Researcher: This site on an AAA family ATPase from Gammaproteobacteria mixes greasy side chains with charged and polar ones, across helices and loops. How does a nanobody cover the greasy parts while satisfying the polar groups it takes out of water?

The target is MKRVLIIGNSGSGKSWLSSRLSSLLQVKEVNLDSVVWEPGGYNQKRSQESIDRELEKLSTESSWVVEGVFGALAEKLVSSADTLIFLDLDWPLCEQSLLSRGSESSKQLDHELAEENFRALLKWASEYGSRTSKSSREFHHHLYAGFKGTKLHFTTREEVNAYVVSATC

The starting nanobody is QVQLVESGGGVVQPGRSLRLSCAASGFTFRDNLMGWYRQAPGKQRELVAYIRPGGGRTRYADSVKGRFTISRDNSKNTMYLQMNSLKPEDTAVYYCARIVLDHLYRVYWGQGTQVTVSS

Predicted starting complex, target first:
């Protein structure tokens, strides 16, 4: 297991699993969100050409753990992956994780906009099972079903935890 | 394609006024949430004021409330910040911003304009 792709909804635990696997395998970890944004930690989106260039660079590397909800980006890496993990948790579990994050904003004016943005994120994430974009459950399942390498489908947090424990041993 | 060009910065004495302008292009200006950020030396960039689409509601950081006024002219694709009763603590680079509150929370800003308030 050298090139691992993790897909699933916002709040499904992709980053947690990615961090554990990155440490276990001693390979670089990449969040698909970071491929979308310009360096510097601010919300400046890259051009599509720049995004495509970053994805092509990743596809030629020998080892990585990549995670994200963006199926259009994941689709471009799937042929380079040896392992595909689909975190297919039900919305209530994803919602619970997202809600715990939303309580952490403390900036005055930024807090108002952050709360509004968080409500937009919750609405978007709640639509994962019903929308038809490439960042949907339907499209993620399509990638999973068609994958020819090693693939893992988890629907509970217990399954994910058990997998991490077994991989550590 | 999104371009935000700030102007109107300079060096002024405390108590004086400046008016910043932001010329916007590459998006439908009237439909977008716009704002001003500032970054003082060694500090994090902070949101100072924002104005909602149309002739929309304005909000201000407590540190500038009553002294600064944000406005927009949708016919000219231009946003303004009128800064009155300037204080040394207002010294910063000021950035015009387009704020997109979708699931990604995206902010687009320009190169900034320097405002220096010193005696």
């Amino acid at each position: 297991m050298k090139r691992v792709l993790i897909i699933g909804n916002s709040g499904s635990g992709k980053s947690w699993l990615s961090s554990r696997l990155s440490s276990l395998l001693q390979v670089k970890e990449v969040n698909l969100d970071s491929v979308v944004w310009e360096p510097g930690g601010y919300n400046q989106k890259r051009s599509q050409e720049s995004i495509d260039r970053e994805l092509e660079k990743l596809s030629t590397e020998s080892s990585w753990v990549v995670e994200g909800v963006f199926g259009a980006l994941a689709e471009k890496l799937v042929s380079s992956a040896d392992t595909l993990i689909f975190l297919d948790l039900d919305w209530p579990l994803c919602e619970q994780s997202l809600l715990s994050r939303g309580s952490e904003s403390s900036k005055q004016l930024d807090h108002e906009l952050a709360e509004e943005n968080f409500r937009a994120l919750l609405k978007w994430a709640s639509e994962y099972g019903s929308r038809t974009s490439k960042s949907s459950r339907e499209f993620h399942h399509h990638l999973y079903a068609g994958f020819k390498g090693t693939k893992l489908h988890f629907t509970t947090r217990e399954e994910v935890n058990a997998y991490v424990v077994s991989a550590t041993c | 394609q999104v371009q935000l060009v700030e102007s109107g910065g300079g060096v002024v004495q405390p108590g004086r006024s400046l008016r910043l302008s932001c010329a916007a292009s590459g998006f439908t200006f009237r439909d977008n949430l716009m704002g001003w950020y500032r970054q003082a030396p060694g500090k994090q960039r902070e949101l100072v004021a924002y104005i909602r689409p149309g002739g929309g509601r304005t909000r201000y950081a407590d540190s500038v409330k009553g002294r600064f006024t944000i406005s927009r002219d949708n016919s000219k694709n231009t946003m303004y910040l009128q800064m009155n009763s300037l204080k040394p603590e207002d010294t910063a680079v000021y950035y015009c911003a387009r704020i997109v509150l979708d699931h990604l929370y995206r902010v687009y800003w320009g190169q900034g304009t320097q405002v220096t308030v010193s005696s």

Modeller: The complexes discussed here are models, and every outcome is predicted from them, not measured. Numbering runs sequentially along each chain, without an antibody scheme. Each mutant carries a binder edit and is compared with the parent sequence, the best design so far.

Researcher: In the binder's CDR3 loop, H103 rests against target L121 and W124. What does H103I do?

Modeller: Predicted binding is greatly reduced. No reliable pose emerges, so contacts cannot explain it, though the position may need a flat ring.

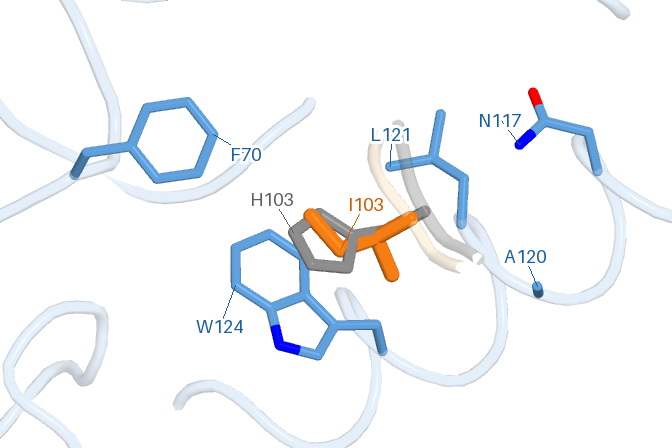
H103I is shown with the old side chain gray, the new one orange, and target residues including F70, L121 and W124 blue. Here and below, any dashes link polar atoms that lie close in one sampled model; the text follows the consensus of the predictions, so the two can differ.

Researcher: And L101M? That CDR3 leucine touches target L113 and E116.

Modeller: It ranks far worse, and its placement is uncertain. Perhaps flexible methionine cannot replace leucine's compact, branched shape.

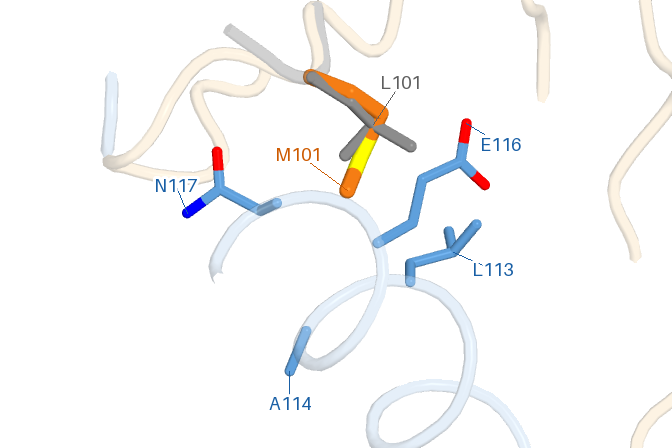
L101M is overlaid on the earlier pose, near target L113 and E116.

Researcher: What about H103Y, at the histidine beside target L121 and W124?

Modeller: This mutant is expected to be a stronger binder and becomes the parent sequence. Tyrosine keeps both contacts and adds target F70. Given the isoleucine result, a larger aromatic ring probably matters more than greasiness alone.

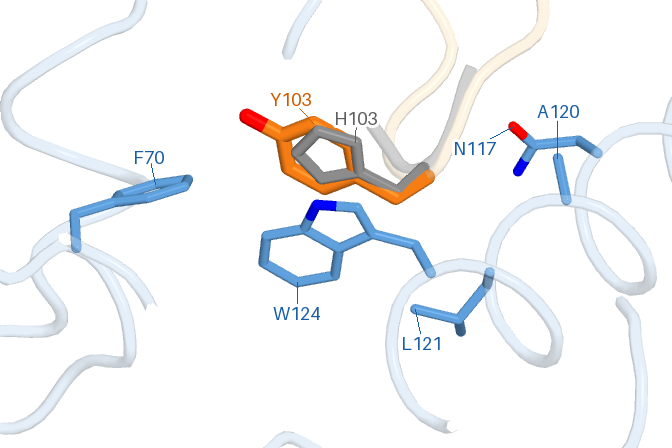
H103Y appears with target F70, L121 and W124.

Researcher: R106 in CDR3 lies against target W37. How does R106F fare?

Modeller: The modelled interface improves greatly, and the edit is kept. Phenylalanine contacts target V36, W37 and K45, while the backbone of binder Y105 gains a hydrogen bond to W37. The ring likely covers this patch better, without bringing positive charge near the lysine.

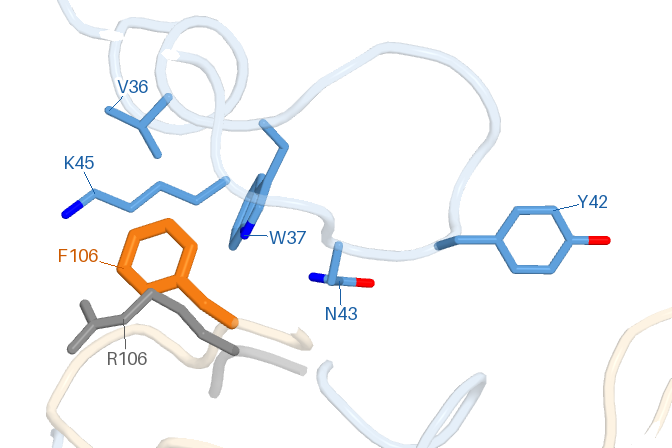
R106F is drawn beside target V36, W37 and K45.

Researcher: Besides that backbone bond, binder Y105 hydrogen-bonds to target N43 and touches N43, S105, Q108, L109 and N117. What happens with Y105Q?

Modeller: It is expected to reduce affinity sharply. Glutamine retains the N43 bond and the L109 and N117 contacts but loses the rest, and binder L104 leaves target W37. The ring may brace the surrounding loop.

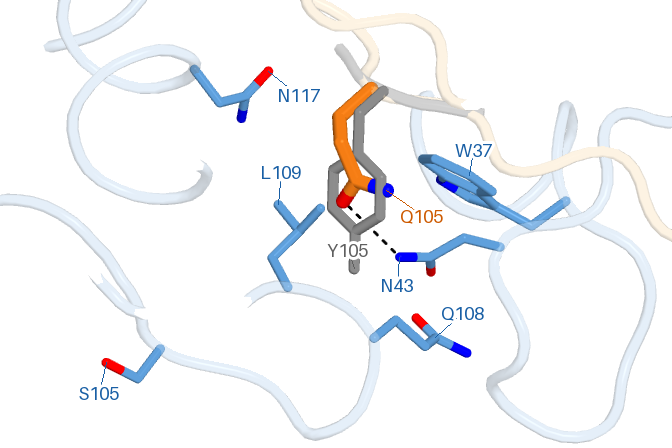
Y105Q sits among target W37, N43, L109 and N117.

Researcher: V107 in CDR3 makes a backbone-to-backbone hydrogen bond with target N43. What about V107S?

Modeller: That ranks much worse. Serine only grazes target N43 and Q44, and the bond disappears. A branched, nonpolar side chain may help hold the backbone in position.

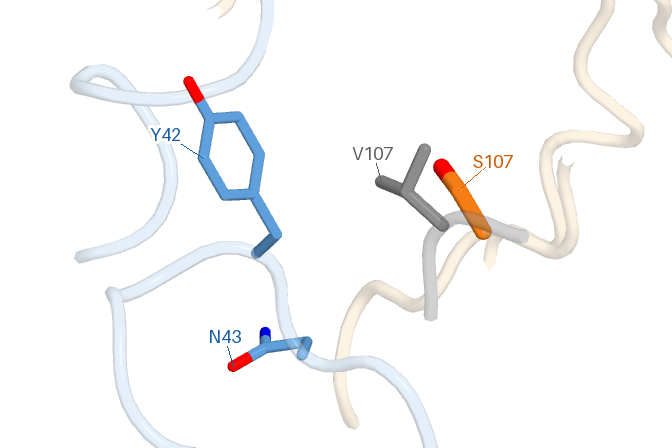
V107S is shown with target Y42 and N43.

Researcher: Binder L101 now contacts target L109, L113 and E116. What follows from L101F?

Modeller: The modelled interface deteriorates badly. Phenylalanine trades L109 for target N117, and binder L33 loses target L113. Its bulk probably displaces neighbouring contacts.

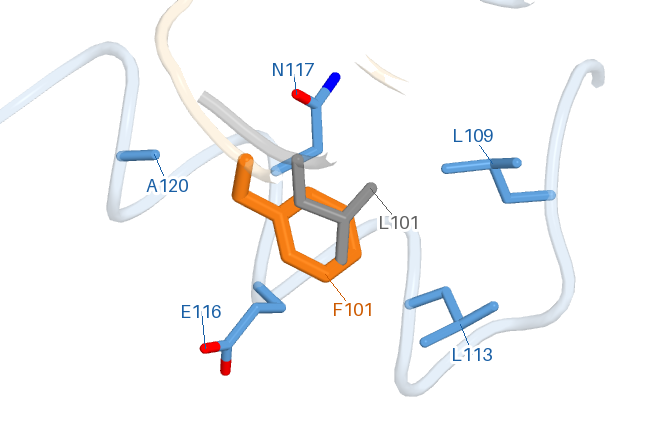
L101F appears beside target L109, L113, E116 and N117.

Researcher: And V107I, where valine pairs with the backbone of target N43?

Modeller: Predicted binding is improved, and this edit joins the parent sequence. Isoleucine preserves the bond and reaches target Q108, suggesting that the extra carbon adds packing while the branching maintains the loop's shape.

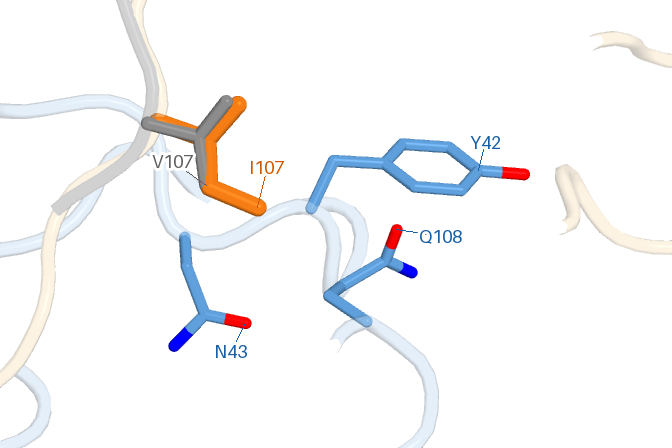
V107I is drawn with target Y42, N43 and Q108.

Researcher: In CDR2, Y50 hydrogen-bonds to target E112 and leans on L113. What does Y50R do?

Modeller: It is expected to be a far weaker binder. Arginine keeps L113 and forms salt bridges with target D110 and E112, but among other shifts, binder L33 loses target L113 and binder Y37 loses target Q108. The new charge pairs may not repay that disruption and the cost of shedding water.

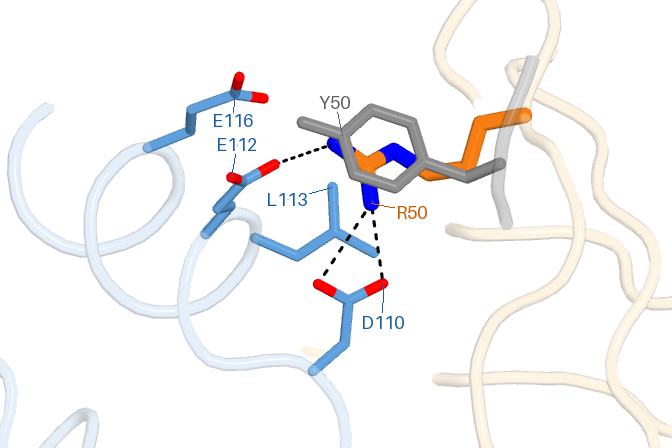
Y50R is shown near target D110, E112 and L113.

Researcher: D102 in CDR3 bonds through its backbone to target N117. How does D102H compare?

Modeller: Predicted binding is essentially unchanged, so aspartate stays. Histidine makes the same bond, which plausibly explains the tolerance. Elsewhere, binder E46 gains a salt bridge to target K107, while binder I107 loses target Q108.

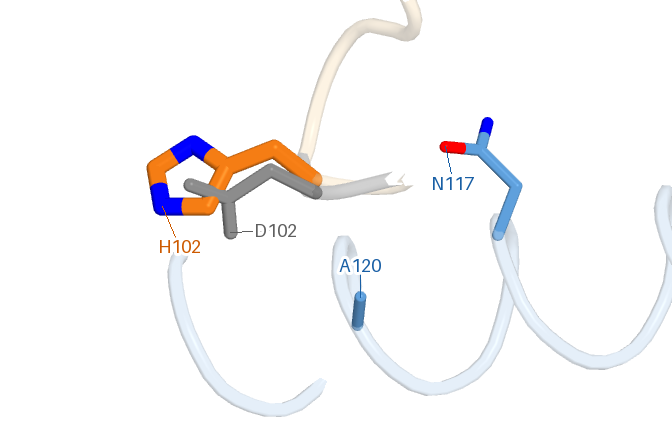
D102H appears with target N117 and A120.

Researcher: Binder F106 covers target V36, W37 and K45. What does the reversal F106R give?

Modeller: It ranks worse. Arginine touches only W37, and binder Y105 loses its backbone bond to that residue, supporting the idea that the ring helps seat the loop.

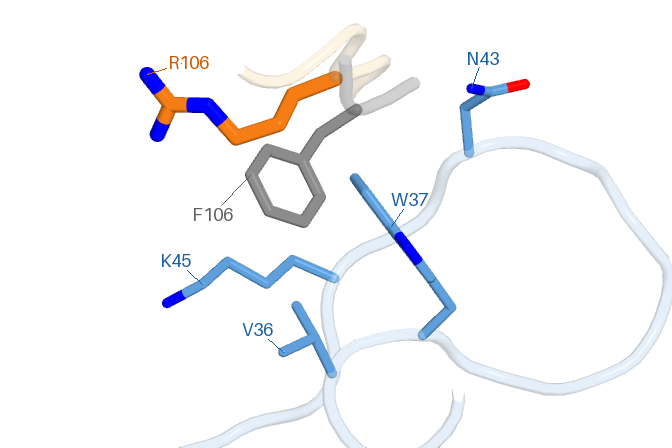
F106R is drawn against target V36, W37 and K45.

Researcher: And F106M, starting from those same three contacts?

Modeller: This edit is expected to reduce affinity. Methionine keeps target W37 and K45 but misses V36, and the same backbone bond goes. Removing the charge apparently does not supply everything phenylalanine offers.

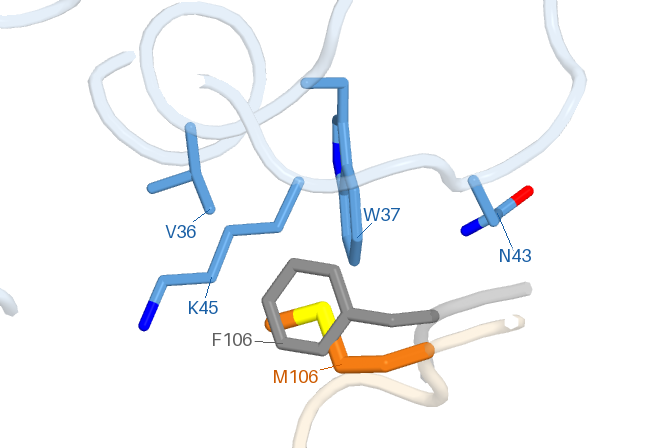
F106M is shown beside target V36, W37 and K45.

Researcher: With I107 present, binder L101 still touches target L109, L113 and E116. What does L101F do in this setting?

Modeller: Predicted binding is again greatly reduced. The ring keeps all three and adds target N117, yet binder L33 loses its packing, and binder Q39 and Y105 each lose a hydrogen bond. Extra local contact seems to cost the wider fit.

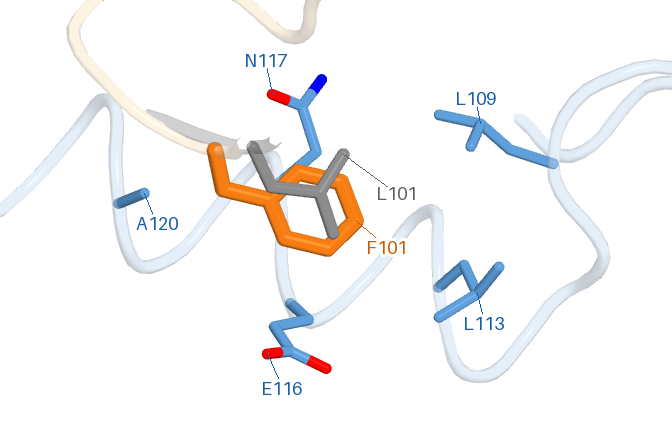
L101F sits among target L109, L113, E116 and N117.

Researcher: R52 in CDR2 forms salt bridges with target E112 and E116. What about R52Y?

Modeller: The mutant ranks far worse. The nanobody docks differently, with tyrosine hydrogen-bonding to target S34. The paired bridges probably help set its orientation.

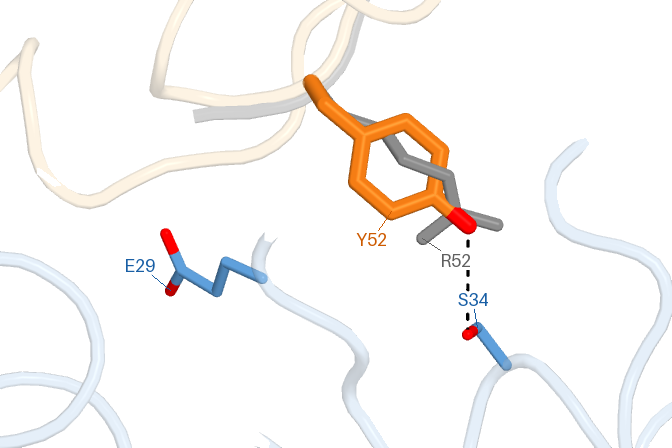
R52Y appears near target E29 and S34, with the old binder overlaid on the new pose.

Researcher: Binder R57 also pairs with target E112. How does R57T fare?

Modeller: It ranks about the same and is not carried forward. Threonine makes no persistent target contact, but binder R52 and R59 may already satisfy that glutamate.

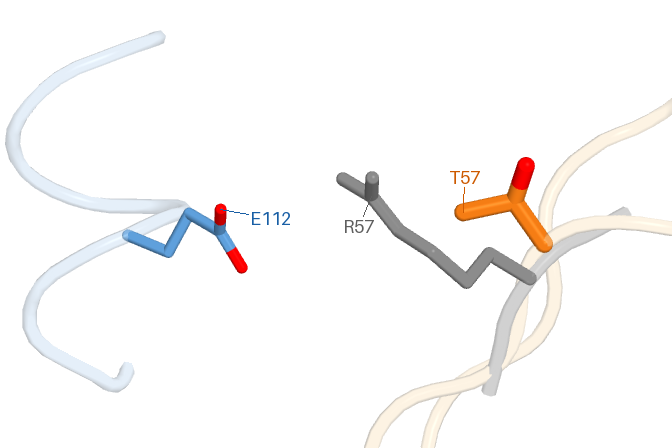
R57T is drawn with target E112.

Researcher: Binder Y105 now hydrogen-bonds to target W37, N43 and S106, and nestles against N43, S106, L109 and N117. What happens with Y105I?

Modeller: The modelled interface deteriorates severely. Isoleucine retains only the L109 and N117 packing. Together with glutamine, this suggests a need for both tyrosine's broad ring and its hydrogen bonding.

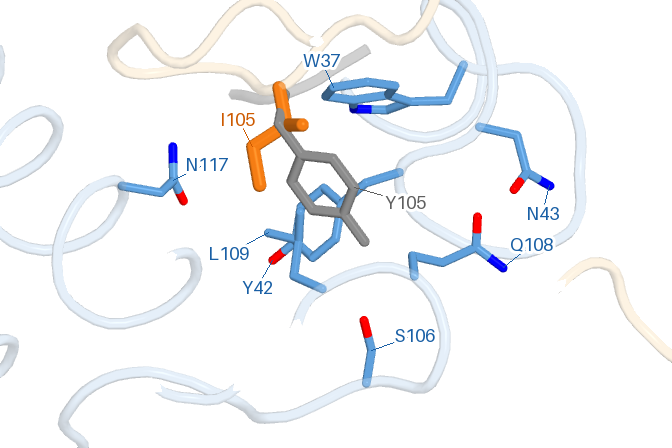
Y105I is shown among target W37, N43, S106, L109 and N117.

Researcher: R59 in CDR2 lies along target E112 and forms a salt bridge with it. And R59G?

Modeller: Predicted binding is about level, so the parent sequence stands. Glycine has no lasting contact, while binder E46 picks up target K107. This bridge also looks dispensable when the other arginines remain.

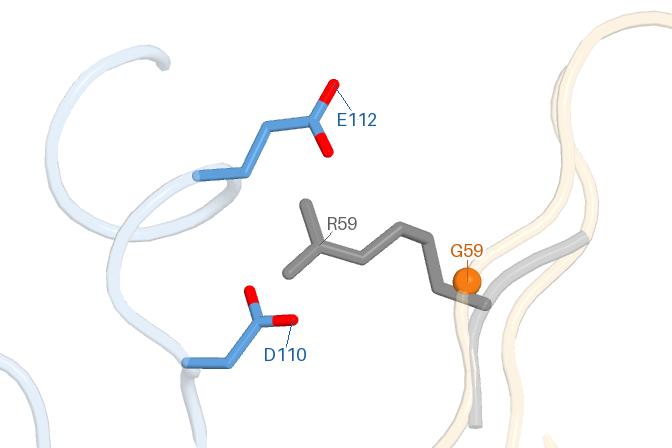
R59G appears beside target D110 and E112.

Researcher: Which design comes out best overall?

Modeller: H103Y/R106F/V107I, which ranks far better than the start and has a confidently predicted interface.

Its sequence is QVQLVESGGGVVQPGRSLRLSCAASGFTFRDNLMGWYRQAPGKQRELVAYIRPGGGRTRYADSVKGRFTISRDNSKNTMYLQMNSLKPEDTAVYYCARIVLDYLYFIYWGQGTQVTVSS

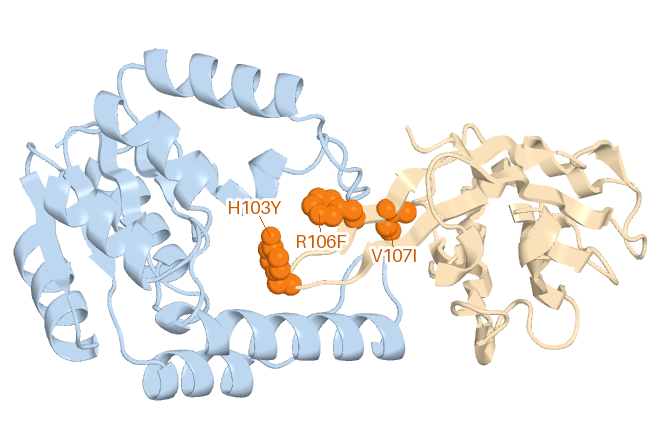
The final complex shows the target pale blue and the binder pale orange, with the H103Y/R106F/V107I side chains as orange spheres.

Researcher: So what does this target want from a binder?

Modeller: The predictions favor a closely fitted, aromatic CDR3. Binder Y103 meets target F70, L121 and W124, binder F106 covers target V36, W37 and K45, and binder Y105 combines packing with hydrogen bonds around target N43. Binder position 101 prefers leucine against target L113, and position 107 a branched, nonpolar residue, with isoleucine best among those tried. In CDR2, they favor Y50 beside R52, which bridges target E112 and E116. Binder positions 57, 59 and 102 each tolerate the one replacement tried.

They argue against losing the rings at binder 103, 105 or 106, placing methionine or phenylalanine at 101, shrinking 107 to serine, or giving up R52. Nor does an acidic patch reward every added charge, since arginine at binder 50 gains salt bridges yet lowers predicted affinity.